# Reading a nanobody's interface with SepF

The surface this nanobody covers is one face of a helix, together with the neighboring loop and strands, on the cell division protein SepF from an unclassified Candidatus Margulisiibacteriota bacterium. All structures and binding effects described here are computed, and none is an experimental finding.

Target sequence: MMENAKAFFGLDLDITGSKQTTRPVAQISIIEPRSFLEAESIASLLLDRTPVLINLAHIDDHEGNRLLEFLAGSLFAIDGEMVRVSKLIYLTSPSSTAINYVEKSQ

Starting nanobody: DVQLQASGGGSVQAGGSLRLSCVASQNISRFYYLGWYRQVPGSQRERVALIYKDATKYAGSVEGRFTISRDNAKNSIYLQMNNLKPEDSAVYYCRASRGNSYWGQGTQVTVSS

Predicted structure:
Amino acid sequence: MMENAKAFFGLDLDITGSKQTTRPVAQISIIEPRSFLEAESIASLLLDRTPVLINLAHIDDHEGNRLLEFLAGSLFAIDGEMVRVSKLIYLTSPSSTAINYVEKSQ
Amino acid sequence: DVQLQASGGGSVQAGGSLRLSCVASQNISRFYYLGWYRQVPGSQRERVALIYKDATKYAGSVEGRFTISRDNAKNSIYLQMNNLKPEDSAVYYCRASRGNSYWGQGTQVTVSS
């Protein structure tokens, strides 16, 4: 009968109490890779829909370029995007729509 | 330092076709991404088509109607647009990227019903 409303009373009702409409704050991971071996972990963050800011200050140019090439392919696969923020700093986003290209006034 | 020159836009009736061209000032084989984007005033610029190496991807709204291609010998990127619809009206921008993004100046496409 209503006894299969069982756990509904004690557990379903208020454990969440979180009909809250509060939006979670988006998080960006900041990574300073030291070698190409970290490429897979960075790609995993992107696959989990986490934007990643990559600082290439602690990786040599050859390894850094390999990493960027790998990530370019990963981002292509998930419809993401990569933008250079400065000489050694790249923003990678799992969604191309999360990056707004501000156009200069014409 | 890389310059992209877009052309081929114009006015066409719905159901028509246009071919956009984008000529680069450098060898396009050096870029990770080659693509076309479009923008309607007041909206964000959206990605329409992308090339990465030999693979292509399209926005769902244009898949099956648009074809991106490149000609490395002519340093050119193309967008063949078939079965055009009024909602395809926008300024179309080509892009080449290897970290830095380089953009064409845009070419207007207007599709009337």

Residues are numbered sequentially along each chain, without an antibody numbering scheme. Substitutions are always in the binder, and each candidate is compared with the parent sequence, the best design up to that point.

## The helix face and the adjoining strand

What does Y52→A in CDR2 do?

Prediction: Affinity is expected to stay about the same. The tyrosine lies across target A72, G73 and F76, whereas alanine reaches only F76. Three hydrogen bonds disappear elsewhere, while binder Y33 gains contact with F76. That gain may offset some of the losses, but the contacts do not fully explain the tolerance. The parent sequence is unchanged.

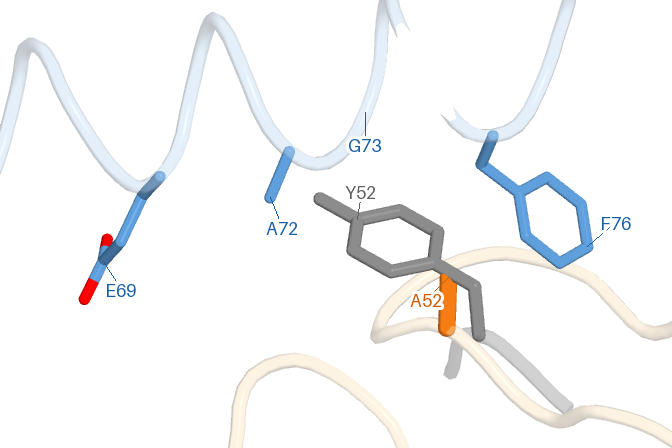
Y52→A beside target E69, A72, G73 and F76, with the old side chain gray, the new one orange and target residues blue. Dashes in these pictures mark polar contacts in a single prediction; a bond that most other predictions lack is treated as absent in the text.

How does R95→F in CDR3 fare?

Prediction: This candidate is predicted to bind more tightly. Arginine forms a salt bridge with target E81, while phenylalanine makes no lasting contact with SepF. Binder Y37, R47 and W103 also each lose an interaction, and Y33 gains one with target F76. The benefit may be indirect, perhaps through the way the binder's loops sit. R95→F enters the parent sequence.

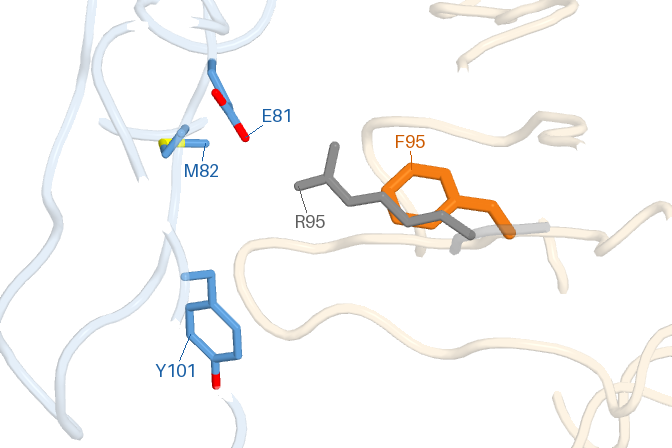
R95→F with target E81, M82 and Y101.

What follows from Y32→V + K53→E, in CDR1 and CDR2?

Prediction: The pair is expected to reduce affinity sharply, and no reliable binding arrangement emerges. In the parent, Y32 nestles against target L68, E69, A72 and M82, and K53 forms a salt bridge with E69. Valine has less reach, and glutamate would face a like charge. Either could be responsible, and neither is kept.

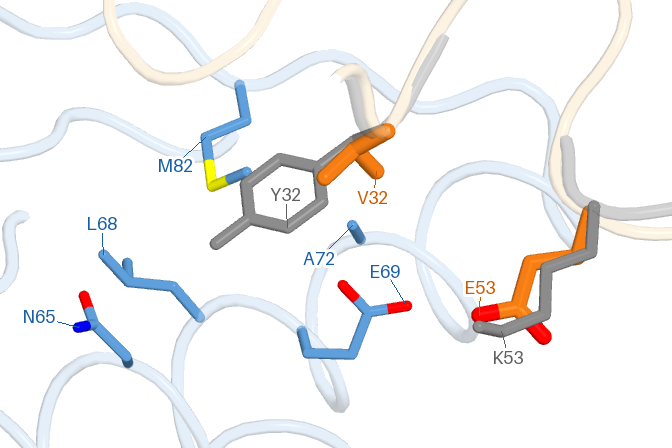
Y32→V + K53→E laid onto the parent's pose, with target N65, L68, E69, A72 and M82.

What about Y32→V + Y52→H?

Prediction: Much weaker binding is predicted, with the binder's placement left uncertain. Besides covering target A72, G73 and F76, this parent's Y52 hydrogen-bonds to the backbone of E69 and G73. Shrinking both tyrosines plausibly leaves the helix poorly covered, though their separate effects are unknown. The parent stays.

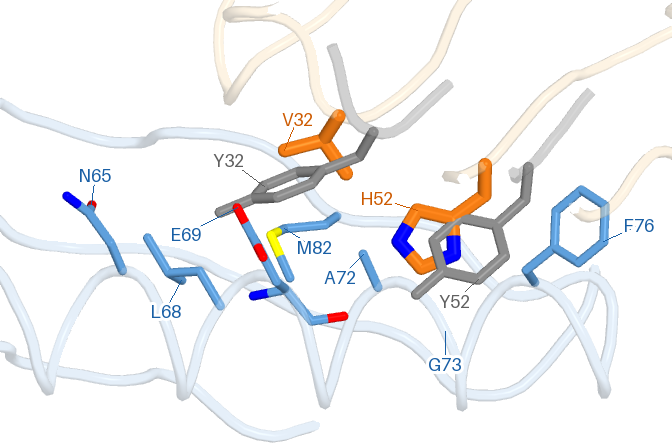
Y32→V + Y52→H near target L68, E69, A72, G73, F76 and M82.

## CDR3 beside target R84

How does G99→L in CDR3 affect binding?

Prediction: It is expected to reduce affinity. Glycine makes a backbone-to-backbone hydrogen bond with target R84, on a strand. Leucine loses that bond and only grazes target N65, L68, R84 and Y90. Having no side chain, glycine may let the loop approach the strand more closely, and it remains in the parent.

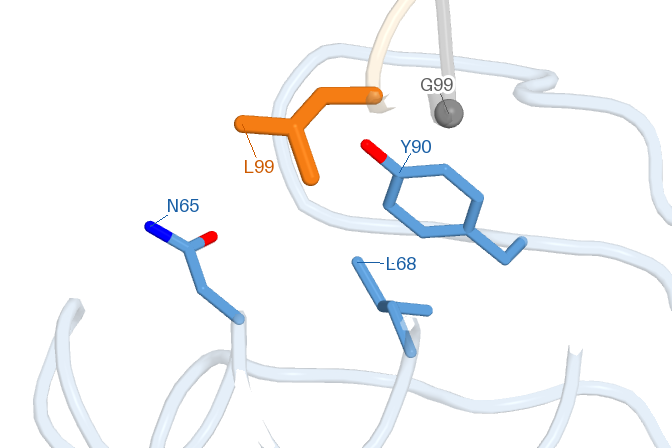
G99→L with target N65, L68 and Y90, the old binder laid onto the new pose.

And G99→Y at the same position?

Prediction: Little change in affinity is expected. The backbone bond is lost again, but tyrosine hydrogen-bonds to target N65 and rests against N65, L68 and Y90. Elsewhere, binder R47 gains a hydrogen bond, Y52 loses one, and Y32 slips off target L68 and M82. Gains and losses seem to balance, and the substitution is not adopted.

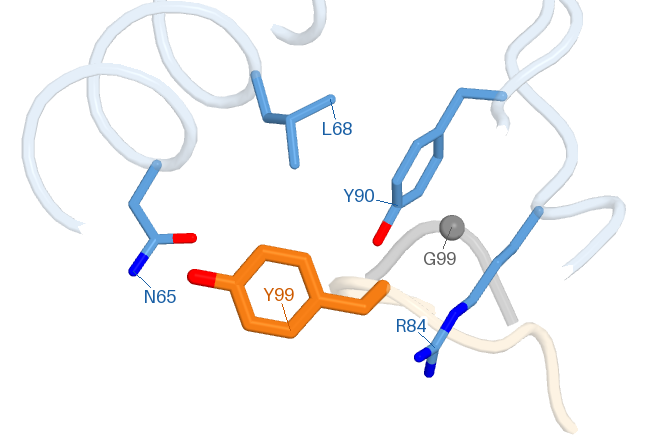
G99→Y among target N65, L68, R84 and Y90.

What happens with Y52→M + N100→P, in CDR2 and CDR3?

Prediction: This candidate is predicted to bind far more weakly, and the model cannot place it with confidence. Methionine lacks the ring and hydroxyl that Y52 presents to the helix. Proline replaces a residue lying against target R84 and could constrain the backbone next to G99. The two effects cannot be separated, and both substitutions are dropped.

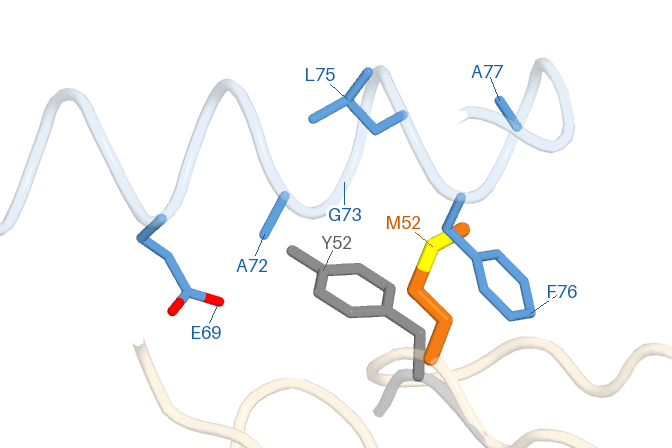
Y52→M laid onto the parent's pose, with target E69, A72, G73, L75, F76 and A77.

## CDR1 and CDR2 around target A72

What is the effect of Y33→D in CDR1?

Prediction: Weaker binding is predicted. Y33 hydrogen-bonds to the backbone of target A72 and leans on A72 and F76. Aspartate only brushes those residues, and binder Y32 also loses contact with target M82. A short, charged side chain seems a poor match for this nonpolar patch, so Y33 stays.

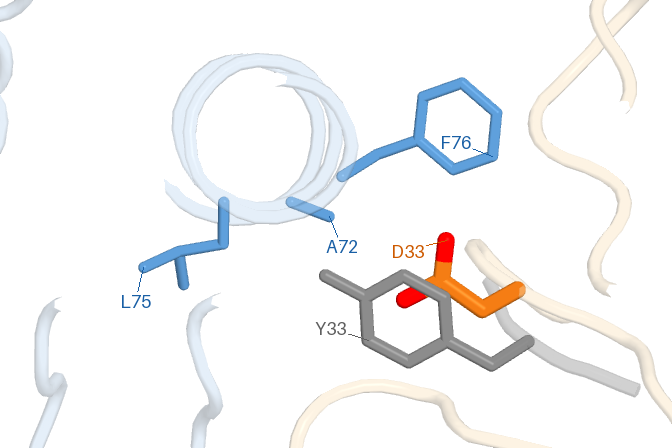
Y33→D beside target A72, L75 and F76.

How does Y33→F compare with the parent?

Prediction: It too is expected to reduce affinity. Phenylalanine preserves the contacts with target A72 and F76 but loses the hydrogen bond to the A72 backbone. Since the only chemical difference is the hydroxyl, that bond probably contributes to the interface. The parent keeps its tyrosine.

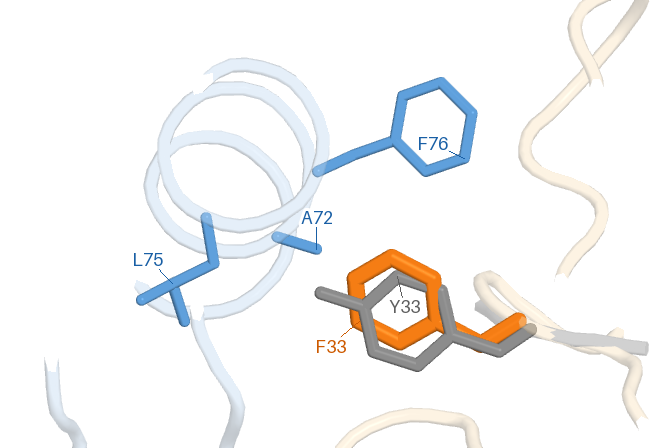
Y33→F beside target A72, L75 and F76.

What comes of Y32→L + Y52→L?

Prediction: The pair is expected to reduce affinity greatly. L32 retains target E69 and A72 but loses L68 and M82. L52 retains A72 and F76 but loses G73 and both hydrogen bonds to the helix backbone. The binder shifts, and R98 replaces K53 as its salt-bridge partner for target E69. Two leucines apparently cannot cover the helix as two rings do, and the candidate is set aside.

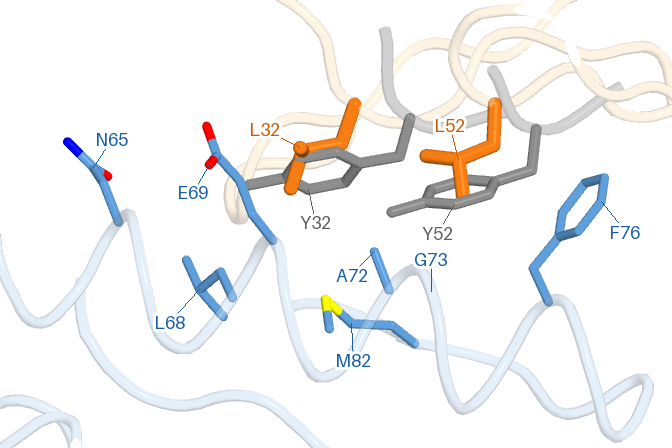
Y32→L + Y52→L with target L68, E69, A72, G73, F76 and M82.

## The helix and the R84 strand together

What does Y52→F + N100→D do?

Prediction: This candidate is predicted to bind much more tightly. F52 still covers target A72, G73 and F76, though it gives up tyrosine's hydrogen bonds. D100 stays against target R84, as asparagine did, and adds a salt bridge to it. The new charge pair is a plausible source of the gain, as is a less polar ring on the helix, but neither substitution is tested alone. Both join the parent sequence.

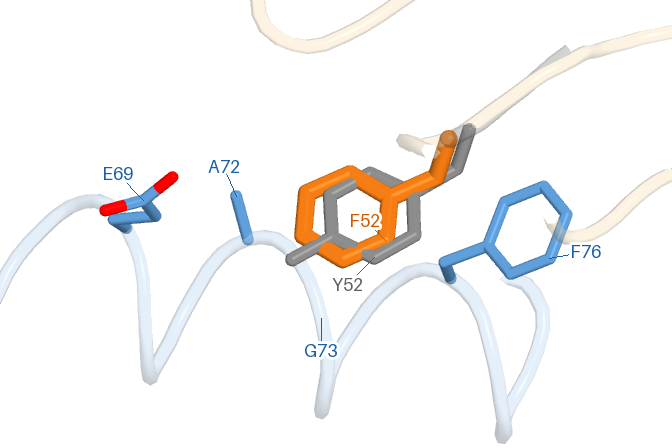
Y52→F with target E69, A72, G73 and F76.

How does G99→M fare in this parent?

Prediction: A large loss of affinity is expected. Methionine contacts target N65 and L68 but forfeits the backbone bond with R84, and it lacks the hydrogen bond to N65 that tyrosine offered. Binder R47 also trades its salt bridge with target D79 for a hydrogen bond to the G80 backbone. The added nonpolar contact seems insufficient compensation, so glycine stays.

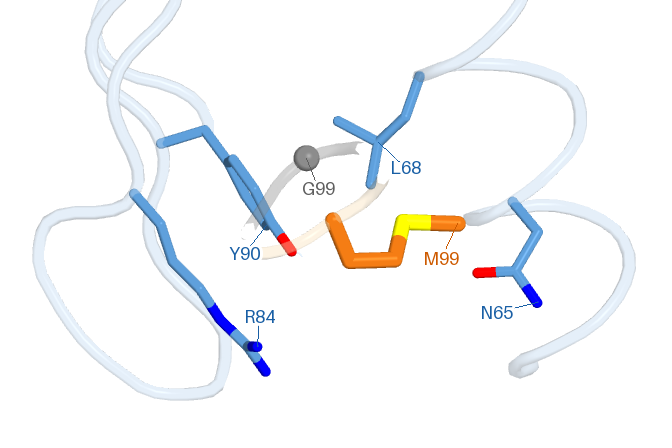
G99→M with target N65, L68, R84 and Y90, the old binder laid onto the new pose.

What about F52→D in CDR2?

Prediction: The candidate is predicted to bind far more weakly. Aspartate keeps contact with target F76 but leaves A72 and G73, and binder K57 loses its hydrogen bond to the A77 backbone. Alanine, also short, is tolerated here in the starting design, so size may be only part of the problem. Placing a charge against this nonpolar face is probably costly. F52 is retained.

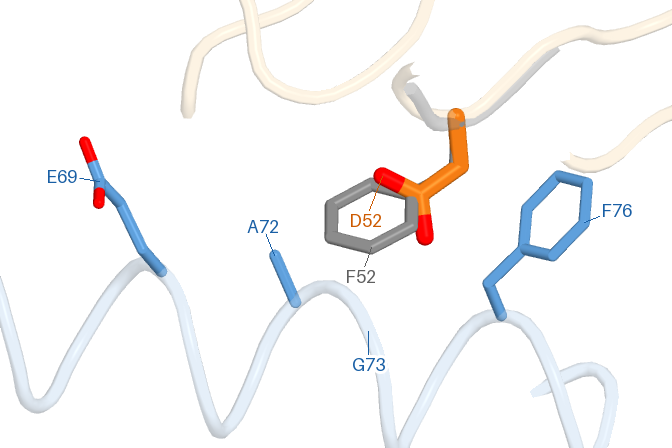
F52→D facing target E69, A72, G73 and F76.

What follows from Y32→F in CDR1?

Prediction: This substitution is expected to enhance affinity. Both rings touch target L68, E69, A72 and M82, so the contacts alone do not explain the gain. Unlike Y33, Y32 makes no hydrogen bond to SepF, and removing its hydroxyl may suit these largely nonpolar surroundings. Y32→F is carried into the parent sequence.

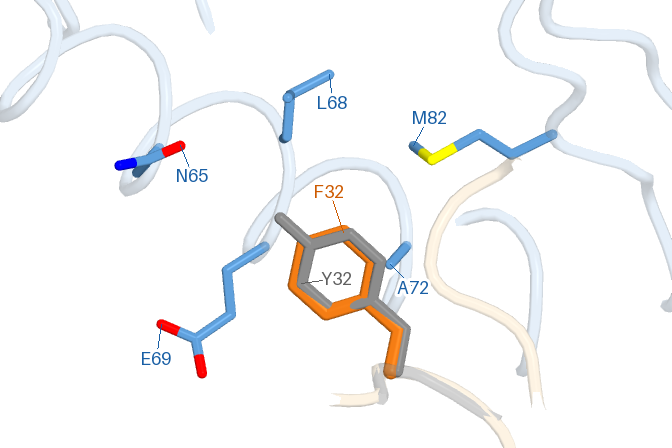
Y32→F among target N65, L68, E69, A72 and M82.

How does G99→K affect binding?

Prediction: It is expected to reduce affinity severely. Lysine hydrogen-bonds to target N65 and touches L68, R84 and Y90, but it loses the backbone bond and brings a positive charge close to R84. Binder F32 also loses contact with target M82, R47 its salt bridge with D79, and K53 its packing against E69. Repulsion and these wider losses probably outweigh the new contacts, and the parent stands.

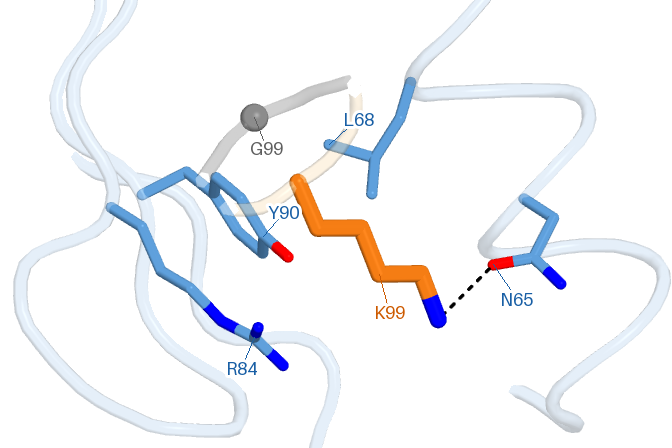
G99→K with target N65, L68, R84 and Y90, the old binder laid onto the new pose.

And F52→L?

Prediction: Leucine is predicted to make the nanobody bind more weakly. It reaches the same target residues, A72, G73 and F76, so the difference may lie in how well they meet. A flat ring could fit over the small A72 and G73 better than a branched chain does. Phenylalanine remains.

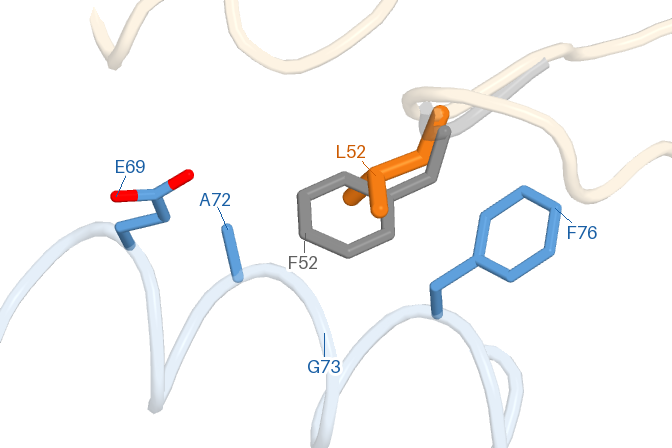
F52→L facing target E69, A72, G73 and F76.

## Other positions in CDR1 and CDR2

What is the effect of I51→L in CDR2?

Prediction: Affinity is expected to be essentially unchanged. The two side chains are chemically similar, and each only skims target F76. Binder D100 gains a salt bridge with target K104, without an evident overall benefit. The parent keeps I51.

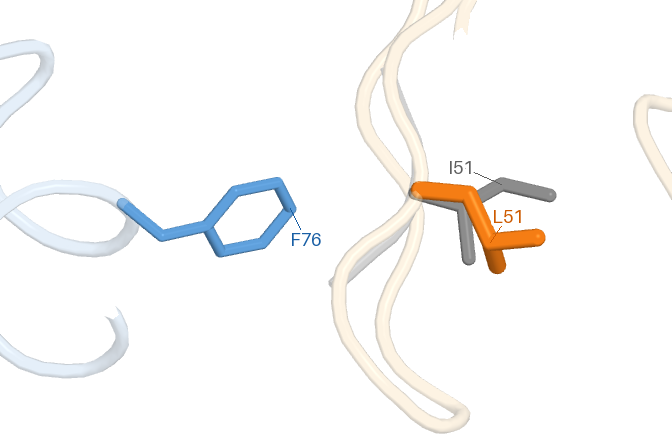
I51→L near target F76.

What happens with R30→I + D54→T, in CDR1 and CDR2?

Prediction: This candidate is predicted to bind about as tightly as the parent. Neither position has a persistent contact with SepF before or after, which probably explains why removing two charges matters so little. Neither substitution is carried forward.

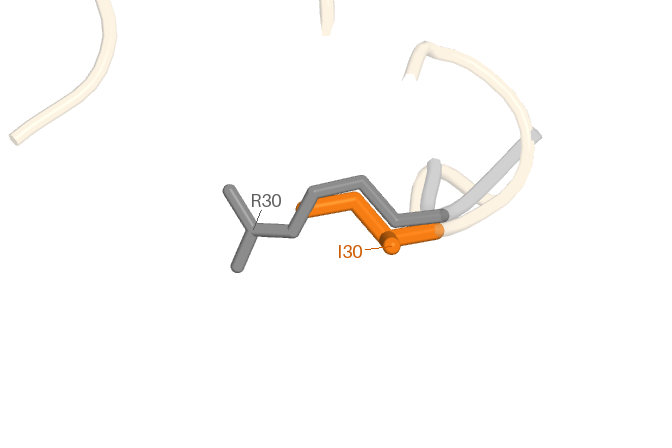
R30→I, with no target residue close enough to be drawn.

## What SepF wants from a binder

The best design carries Y32→F + Y52→F + R95→F + N100→D. It is predicted to bind much more tightly than the starting nanobody, and its interface is modelled with confidence.

Final nanobody: DVQLQASGGGSVQAGGSLRLSCVASQNISRFFYLGWYRQVPGSQRERVALIFKDATKYAGSVEGRFTISRDNAKNSIYLQMNNLKPEDSAVYYCFASRGDSYWGQGTQVTVSS

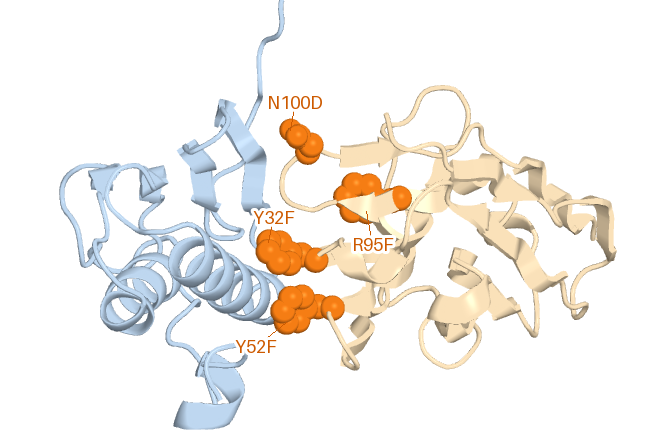
The whole final complex, with SepF pale blue, the binder pale orange and side chains that differ from the start as orange spheres.

The predictions favor aromatic rings along the target helix. Binder F32 covers target L68, E69, A72 and M82, while F52 covers A72, G73 and F76. Position 33 prefers tyrosine, whose hydroxyl reaches the A72 backbone. Binder L50, A55 and K57 complete the surround of target F76. At position 95, phenylalanine is favored over arginine, although it has no lasting target contact.

Around this core, the favored design matches the target's charges: K53 pairs with target E69, R47 and K57 with D79, and D100 with R84, though none of these pairings is tested in isolation. Binder R98 hydrogen-bonds to target N65, and G99 bonds backbone to backbone with R84. Of the replacements tried at 99, only tyrosine keeps pace with glycine.

The predictions argue against aspartate at 33 or 52, removing the hydroxyl at 33, leucine at 52, and shrinking the rings at 32 and 52 together. At 99, they disfavor leucine, methionine and lysine, the last of which sets a positive charge beside target R84.